# A Nanobody Against a Helix and Loop Surface of a PBP Superfamily Protein

The nanobody studied here covered a helix and the long loop following it on a PBP superfamily domain-containing protein from Pseudomonadota. This surface mixed charged side chains, hydrophobic residues and exposed backbone.

Target sequence: MSRVKSILYCILLLLAVGKAHANGHYEVVVHPDIHQETISVNVLRAIFSMRMKTWPNGHLIKVFVLPDDHPLHNDFAKEKLSVFPYQLRSTWDRLVFSGTGQAPFRVSSNEEMLKKIANTPGAIGYLETVYINDDLHVLKIK

Starting nanobody (VHH): DVQLVESGGGLVQPGGSLRLSCAASESISRYDYMAWYRQGPGEQRELVAVISDGGITKYADSVKGRFTISRDNAKNMVYLLMSNLRPEDTAVYYCNRKWDTPWGQGTQVTVSS

Predicted structure:
Amino acid sequence: MSRVKSILYCILLLLAVGKAHANGHYEVVVHPDIHQETISVNVLRAIFSMRMKTWPNGHLIKVFVLPDDHPLHNDFAKEKLSVFPYQLRSTWDRLVFSGTGQAPFRVSSNEEMLKKIANTPGAIGYLETVYINDDLHVLKIK
Amino acid sequence: DVQLVESGGGLVQPGGSLRLSCAASESISRYDYMAWYRQGPGEQRELVAVISDGGITKYADSVKGRFTISRDNAKNMVYLLMSNLRPEDTAVYYCNRKWDTPWGQGTQVTVSS
């Protein structure tokens, strides 16, 4: 009995540490008018490649990104989207230069990302966990 | 929100030149793209030229070699230098940042003999 409890406690500690580490430095965030709790990785890719234009409730999606060379943008692109930053830029360039679409809005910092997401209905971006407050809604990626 | 104000249009003879200006109410250095569009009478607005923040440019085929887009981030200005103008270039010209930004009033260019 006590050995089984100790093993389960160690497994739970390992899972908690792993989960905290995996989610510990940034999250995908949205304006509070977006009520979804989770989003699939395929939908996330469609949003940030600017292929998806509206939320299920019909509101326009407003996409915000950090600069291409920002460490957090690099982490987000590789870890959540499975692409390099230059691949995202190439996709956006194609849309913009062909005249068929728009690109995301570039913010300069975590502080600006927070402000823009909190004040823009339909907004989505990503933000270091230390900046997240009650003005934002966190989306979990499934 | 940013305000974009176009100017520099006018009446010009075929073969002439004009320089259009777009003044922004905030720093444009954060805008990955700036663009010029035009709209002729009864026509839809069409893309004329695009410039990235790194200076990469693209032009509509109808203006390639005659028009030059540039940006001056320090002055918050975007320019369109138009050379060898033709009657079909007659339109209202607008600038925009390729993001959900309201259109300005534009500036009229009329090419007529």

All structures were modeled, and every verdict on binding was a prediction drawn from the computed interface rather than a measurement. Each variant was built from and compared with the parent, the best design up to that point. Residues are numbered sequentially along each chain, not by an antibody scheme.

## CDR2 and the target helix

V50R came out far behind in the prediction and was dropped. The binder's Val50, in CDR2, had rested against target Phe97, whereas the arginine variant yielded no reliable pose. A long, charged side chain probably fitted poorly where a compact hydrophobic one had met the ring.

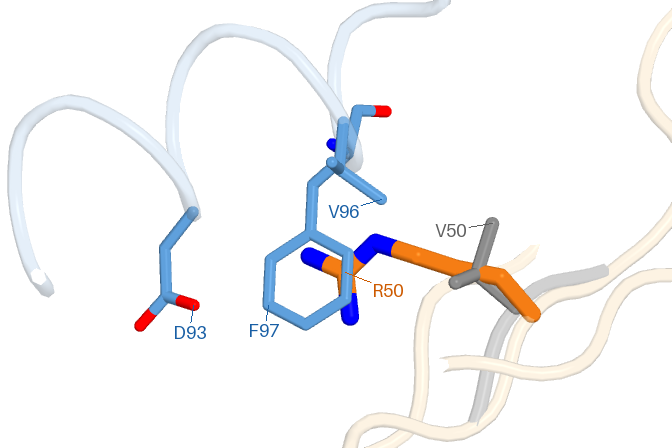
V50R is overlaid on the parent's pose near target Asp93, Val96 and Phe97, with the old side chain gray, the new one orange and target residues blue. Only one of the repeated predictions is pictured each time, with dashes for its possible hydrogen bonds; a bond that most other predictions lack is treated as absent in the text.

The pair I56K and W99N was favored by the calculation and became the parent. In CDR2, the binder's Lys56 lay against target Phe97 as isoleucine had, plausibly through its aliphatic stem. In CDR3, tryptophan had covered target Lys62, Phe64, Pro104 and Phe105; asparagine kept only Phe105 of these but hydrogen-bonded to the backbone of target Ala103. A polar bond may have suited this loop better than bulk, although neither mutation was tested alone.

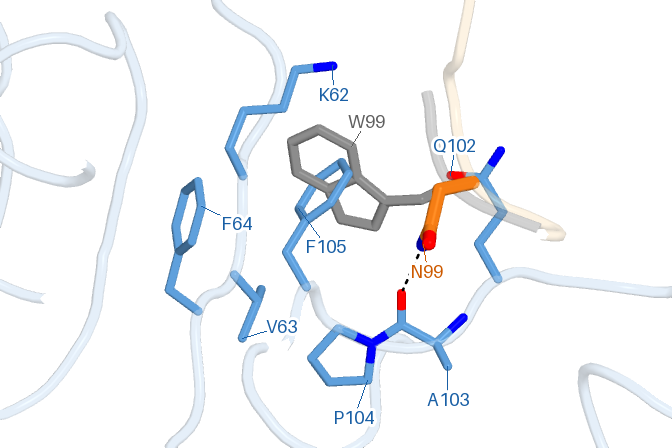
W99N is shown beside target Lys62, Phe64, Ala103, Pro104 and Phe105.

Combining R30K, Y33W, K56M and N99W was expected to hurt greatly, and the parent was kept. No dependable pose emerged. In the parent's CDR1, Arg30 had formed a salt bridge with target Glu112, while Tyr33 had hydrogen-bonded to target Arg89 and Asp93 and nestled against Val96, Phe97 and Ala103. Tryptophan is larger and lacks the hydroxyl, making it a plausible but unproven cause.

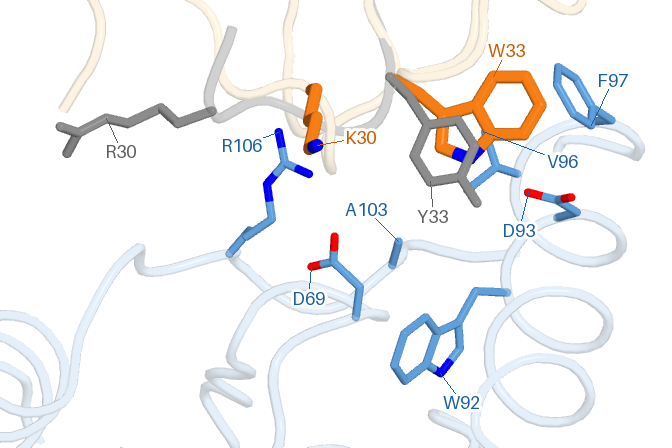
Y33W and R30K are overlaid on the parent's pose near target Asp93, Val96, Phe97 and Arg106.

## The target's arginines and loop backbone

D32Y was inferior by the score and was not retained. The binder's Asp32, in CDR1, had formed salt bridges with target Arg89 and Arg106. Tyrosine still touched both, reached target Trp92, and hydrogen-bonded to target Asp68 and the Leu66 backbone. The binder's Asp53 gained a salt bridge to Arg89, but its Arg30 lost a backbone bond to Arg106. The added contacts apparently could not replace a negative charge between the arginines.

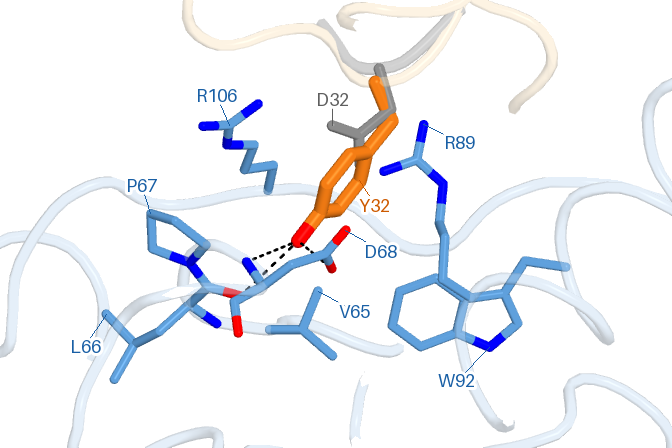
D32Y is shown among target Leu66, Asp68, Arg89, Trp92 and Arg106.

D100E left the prediction essentially unchanged, so the parent stood. The binder's Asp100, in CDR3, had paired with target Lys62, while the longer glutamate only grazed target Gln102 and Phe105. The binder's Tyr33 also lost its bond to the backbone of target Asp93. The Lys62 salt bridge therefore seemed to contribute little.

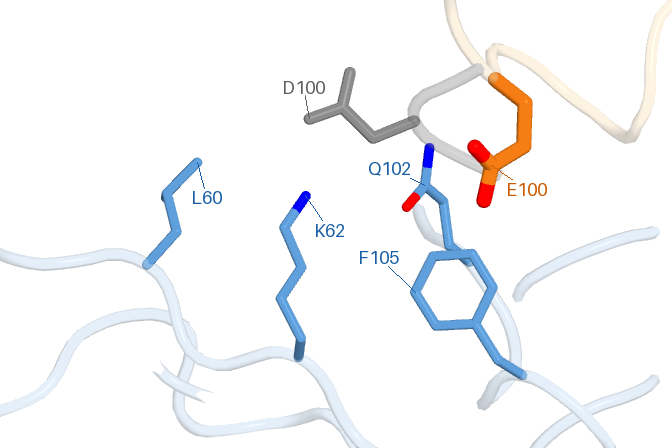
D100E is shown near target Lys62, Gln102 and Phe105.

K98S came out far ahead in the prediction and was carried forward. The binder's Lys98, in CDR3, had touched target Val96 and bonded to the Gly101 backbone. Serine kept Val96, added target Gln102 and bonded to the Ala103 backbone instead. The binder's framework Leu47 now met target Phe97 and Gly99, although its Asn99 left target Phe105. A small hydroxyl-bearing residue probably let the nanobody settle more snugly against the loop.

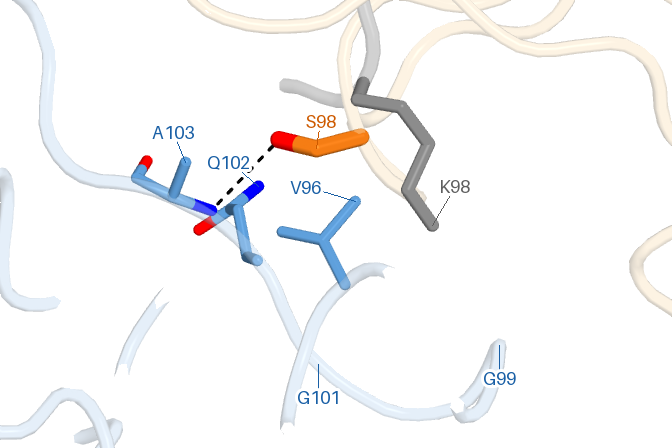
K98S is shown with target Val96, Gly101, Gln102 and Ala103.

## CDR1 and CDR3 across the helix and loop

Y31E with Y33R was strongly disfavored by the calculation and was discarded. The model could not place this variant with confidence. The binder's Tyr31 had only brushed target Arg106, so losing Tyr33 was the likelier problem. Arginine there would remove a ring from the hydrophobic patch and bring positive charge near target Arg89.

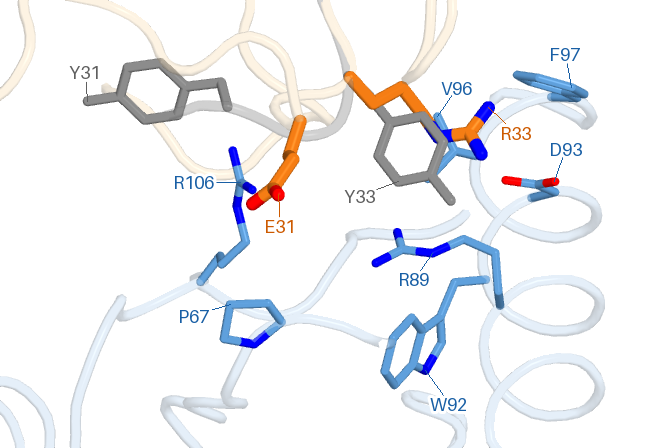
Y33R and Y31E are overlaid on the parent's pose near target Arg89, Asp93, Phe97 and Arg106.

The variant carrying Y31V, D32E, Y33V and D53T was far inferior by the score and was also set aside. It had no trustworthy pose. Valine at binder position 33 could not supply tyrosine's side-chain hydrogen bonds, and threonine lacked the charge with which the binder's Asp53 had engaged target Arg106. These effects could not be separated from each other or from the lengthened acid at position 32.

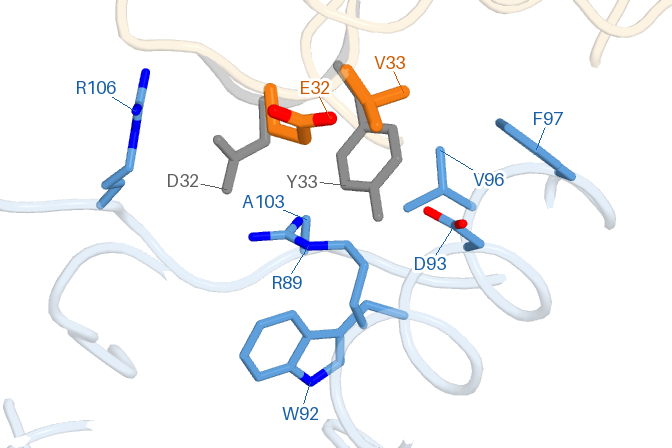
Y33V and D32E are overlaid on the parent's pose near target Arg89, Asp93, Val96 and Arg106.

Together, S98H and N99L were expected to hurt severely and were not kept. The binder's His98 still lay against target Val96 and Gln102 but no longer hydrogen-bonded to the Ala103 backbone, and the binder's Arg97 lost its bond there too. Leucine hardly reached the target, whereas the parent's Asn99 had bonded to the backbone of target Thr100. Bulkier residues seemed to disrupt the polar fit along the loop.

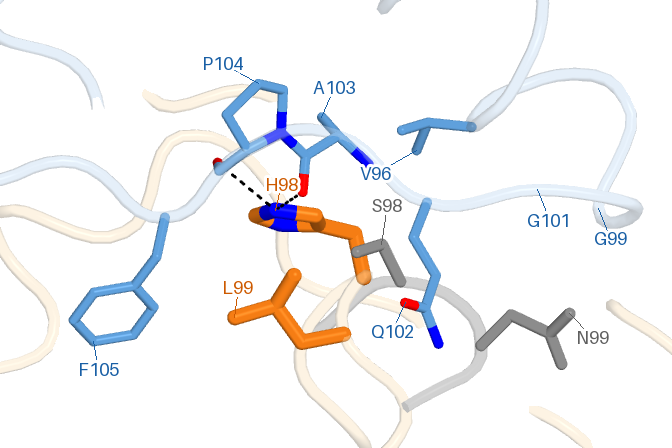
S98H and N99L are shown beside target Val96, Gln102 and Ala103.

R30Q, Y33D, K56I and D100L together fell far behind in the prediction, leaving the parent in place. No convincing pose was found. Aspartate at binder position 33 would remove the ring and set a negative charge near target Asp93. The other mutations removed side chains that, in this parent, formed salt bridges with target Glu112 and Asp93 and a hydrogen bond with Gln102, so the cause remained uncertain.

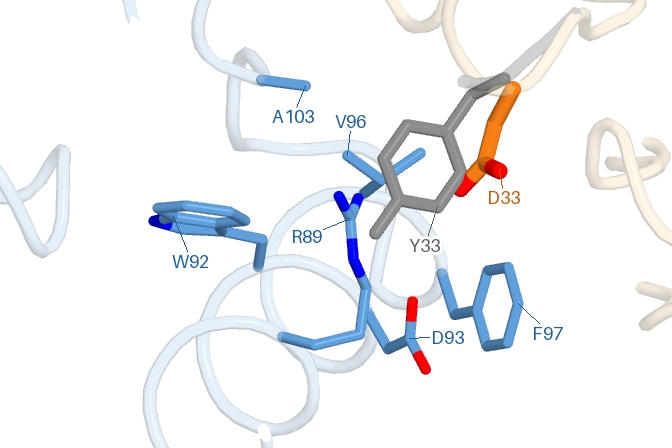
Y33D is overlaid on the parent's pose near target Arg89, Asp93, Val96 and Phe97.

## Around target Arg106 and the adjoining loop

The combination of S29D, R30L, S52T and D100E was superior by the score and became the parent. Binder positions 29 and 30 kept their backbone bonds to target Arg106, and Leu30 now also leaned against it. Removing the binder's Arg30 sacrificed the salt bridge to target Glu112 but eliminated a positive charge near target Lys116. The binder's Thr52 reached target Phe97, which serine had not steadily touched, and its Glu100 retained contact with target Gln102 without the hydrogen bond. Added packing and reduced repulsion may both have contributed.

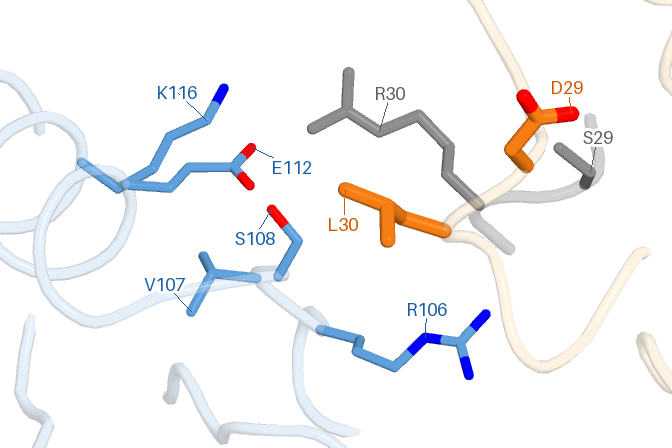
R30L and S29D are shown near target Arg106, Glu112 and Lys116.

L30I, D32Y, R97K and N99H, made together, were heavily disfavored by the calculation and were dropped. The binder's Ile30 scarcely met target Arg106, and its Tyr32 touched Arg89 without either salt bridge. In CDR3, Lys97 lost arginine's hold on target Ala103 and Phe105, His99 merely skimmed the loop, and Ser98 lost its backbone partner. Even conservative substitutions may have loosened the fit, although none was isolated here.

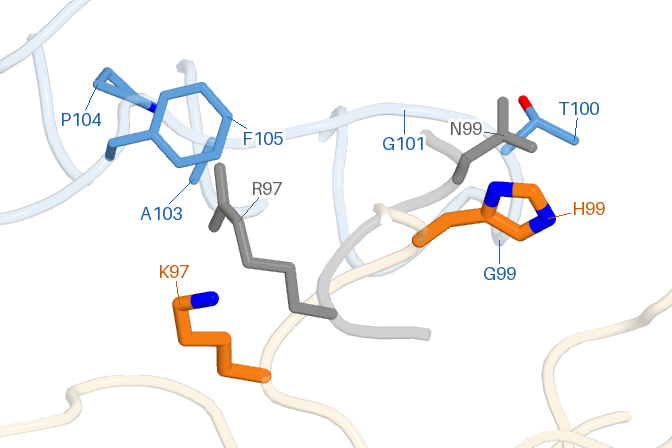
N99H and R97K are shown near target Thr100, Ala103 and Phe105.

Pairing D32Y with G54R was expected to hurt, and the parent remained. The binder's Tyr32 again traded salt bridges for contacts around target Asp68 and Trp92, and its Asp53 again picked up target Arg89. At binder position 54, where glycine had made no steady contact, arginine paired with Asp68 but sat near the like-charged Arg89. The result agreed with the earlier cost of removing Asp32.

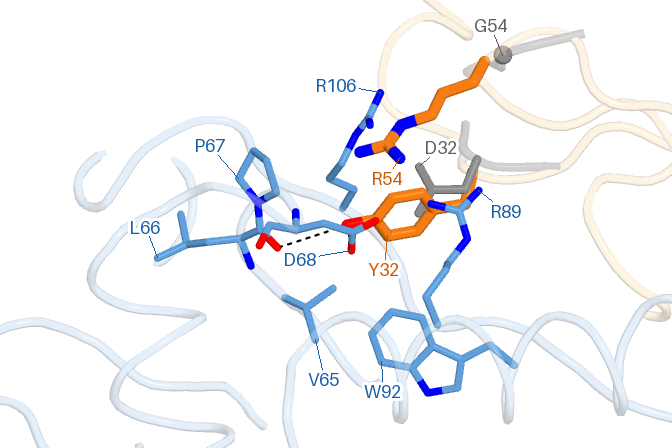
D32Y and G54R are shown among target Asp68, Arg89, Trp92 and Arg106.

A variant with L30V, Y33M, T52S and D53F proved far inferior by the score and was discarded. The binder's Met33 still touched target Val96 and Ala103 but lacked tyrosine's hydrogen bonds, and its Ser52 no longer reached target Phe97. Although the binder's Val30 bonded to target Arg106 and its Phe53 lay against it, the salt bridges to that arginine from positions 32 and 53 disappeared. New CDR3 bonds to target Gly101 and Gln102 apparently did not compensate.

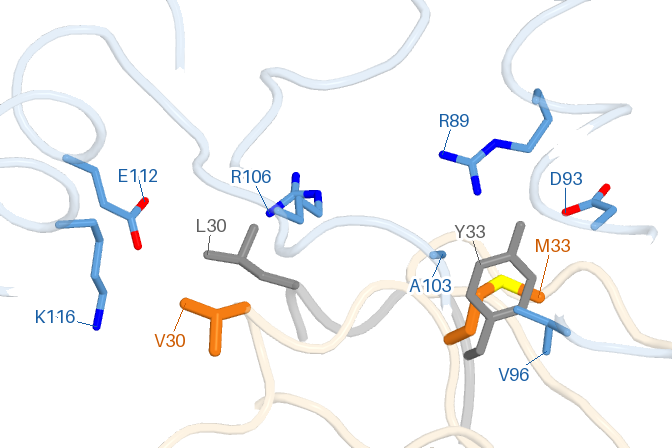
Y33M and L30V are shown near target Arg89, Asp93, Val96, Ala103 and Arg106.

With D32N, K56R, N99S and E100Q, the design came out far behind in the prediction and was not adopted. The binder's Asn32, similar to aspartate in shape but uncharged, only brushed target Arg89 and Arg106. Its Ser99 lost the bond to target Thr100, and its Arg97 lost that to Ala103. Gains came from binder Arg56 pairing with target Asp93 and binder Gln100 reaching target Ala103 and Phe105. The lost charge at position 32 was a likely contributor to the decline.

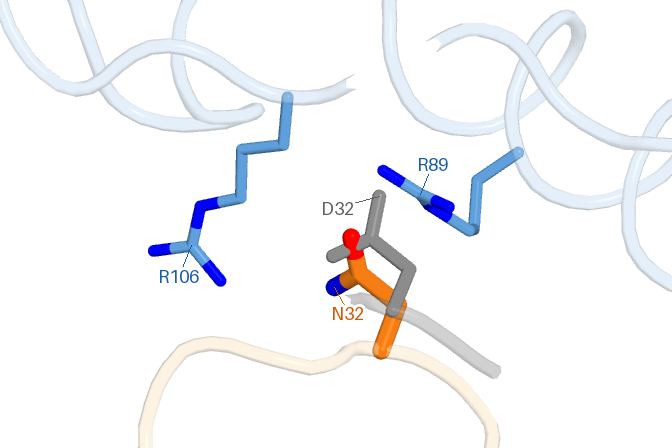
D32N is shown beside target Arg89 and Arg106.

## The interface as a whole

The best design carried S29D, R30L, S52T, I56K, K98S, W99N and D100E. It had a confidently modeled interface and came out far ahead of the start in the prediction.

Final sequence: DVQLVESGGGLVQPGGSLRLSCAASESIDLYDYMAWYRQGPGEQRELVAVITDGGKTKYADSVKGRFTISRDNAKNMVYLLMSNLRPEDTAVYYCNRSNETPWGQGTQVTVSS

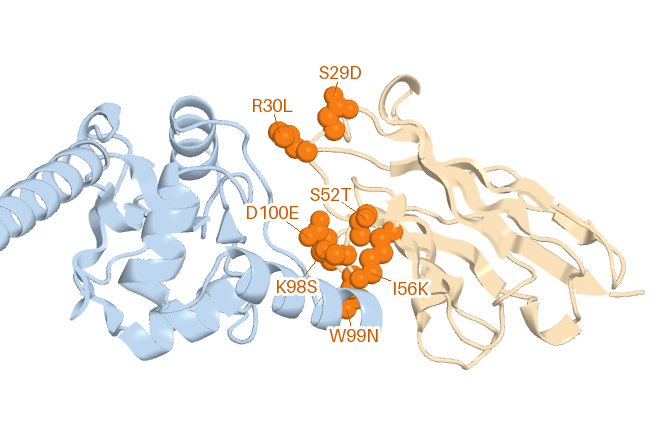
The final complex is shown with the target pale blue, the binder pale orange and the side chains that differ from the start as orange spheres.

Against the target's helix, the predictions favored tyrosine at binder position 33, combining a ring for Val96 and Phe97 with hydrogen bonds to Arg89 and Asp93. Every variant replacing it fared far worse, although each carried other mutations. Target Phe97 was further enclosed by the binder's Leu47, Val50 and Thr52 and by its Lys56 and Lys58.

Facing target Arg89 and Arg106, the predictions favored aspartate at binder position 32, accompanied by Asp53 and backbone bonds from positions 29 and 30. Along the target's loop, they favored serine at binder position 98, the largest gain traced to a single mutation, with Arg97 and Asn99 also bonding to the exposed backbone. Salt bridges to target Lys62 and Glu112 appeared dispensable. The changes to avoid, by these predictions, were arginine at binder position 50, loss of the charge at 32 or the tyrosine at 33, and bulky residues at 98 and probably 99.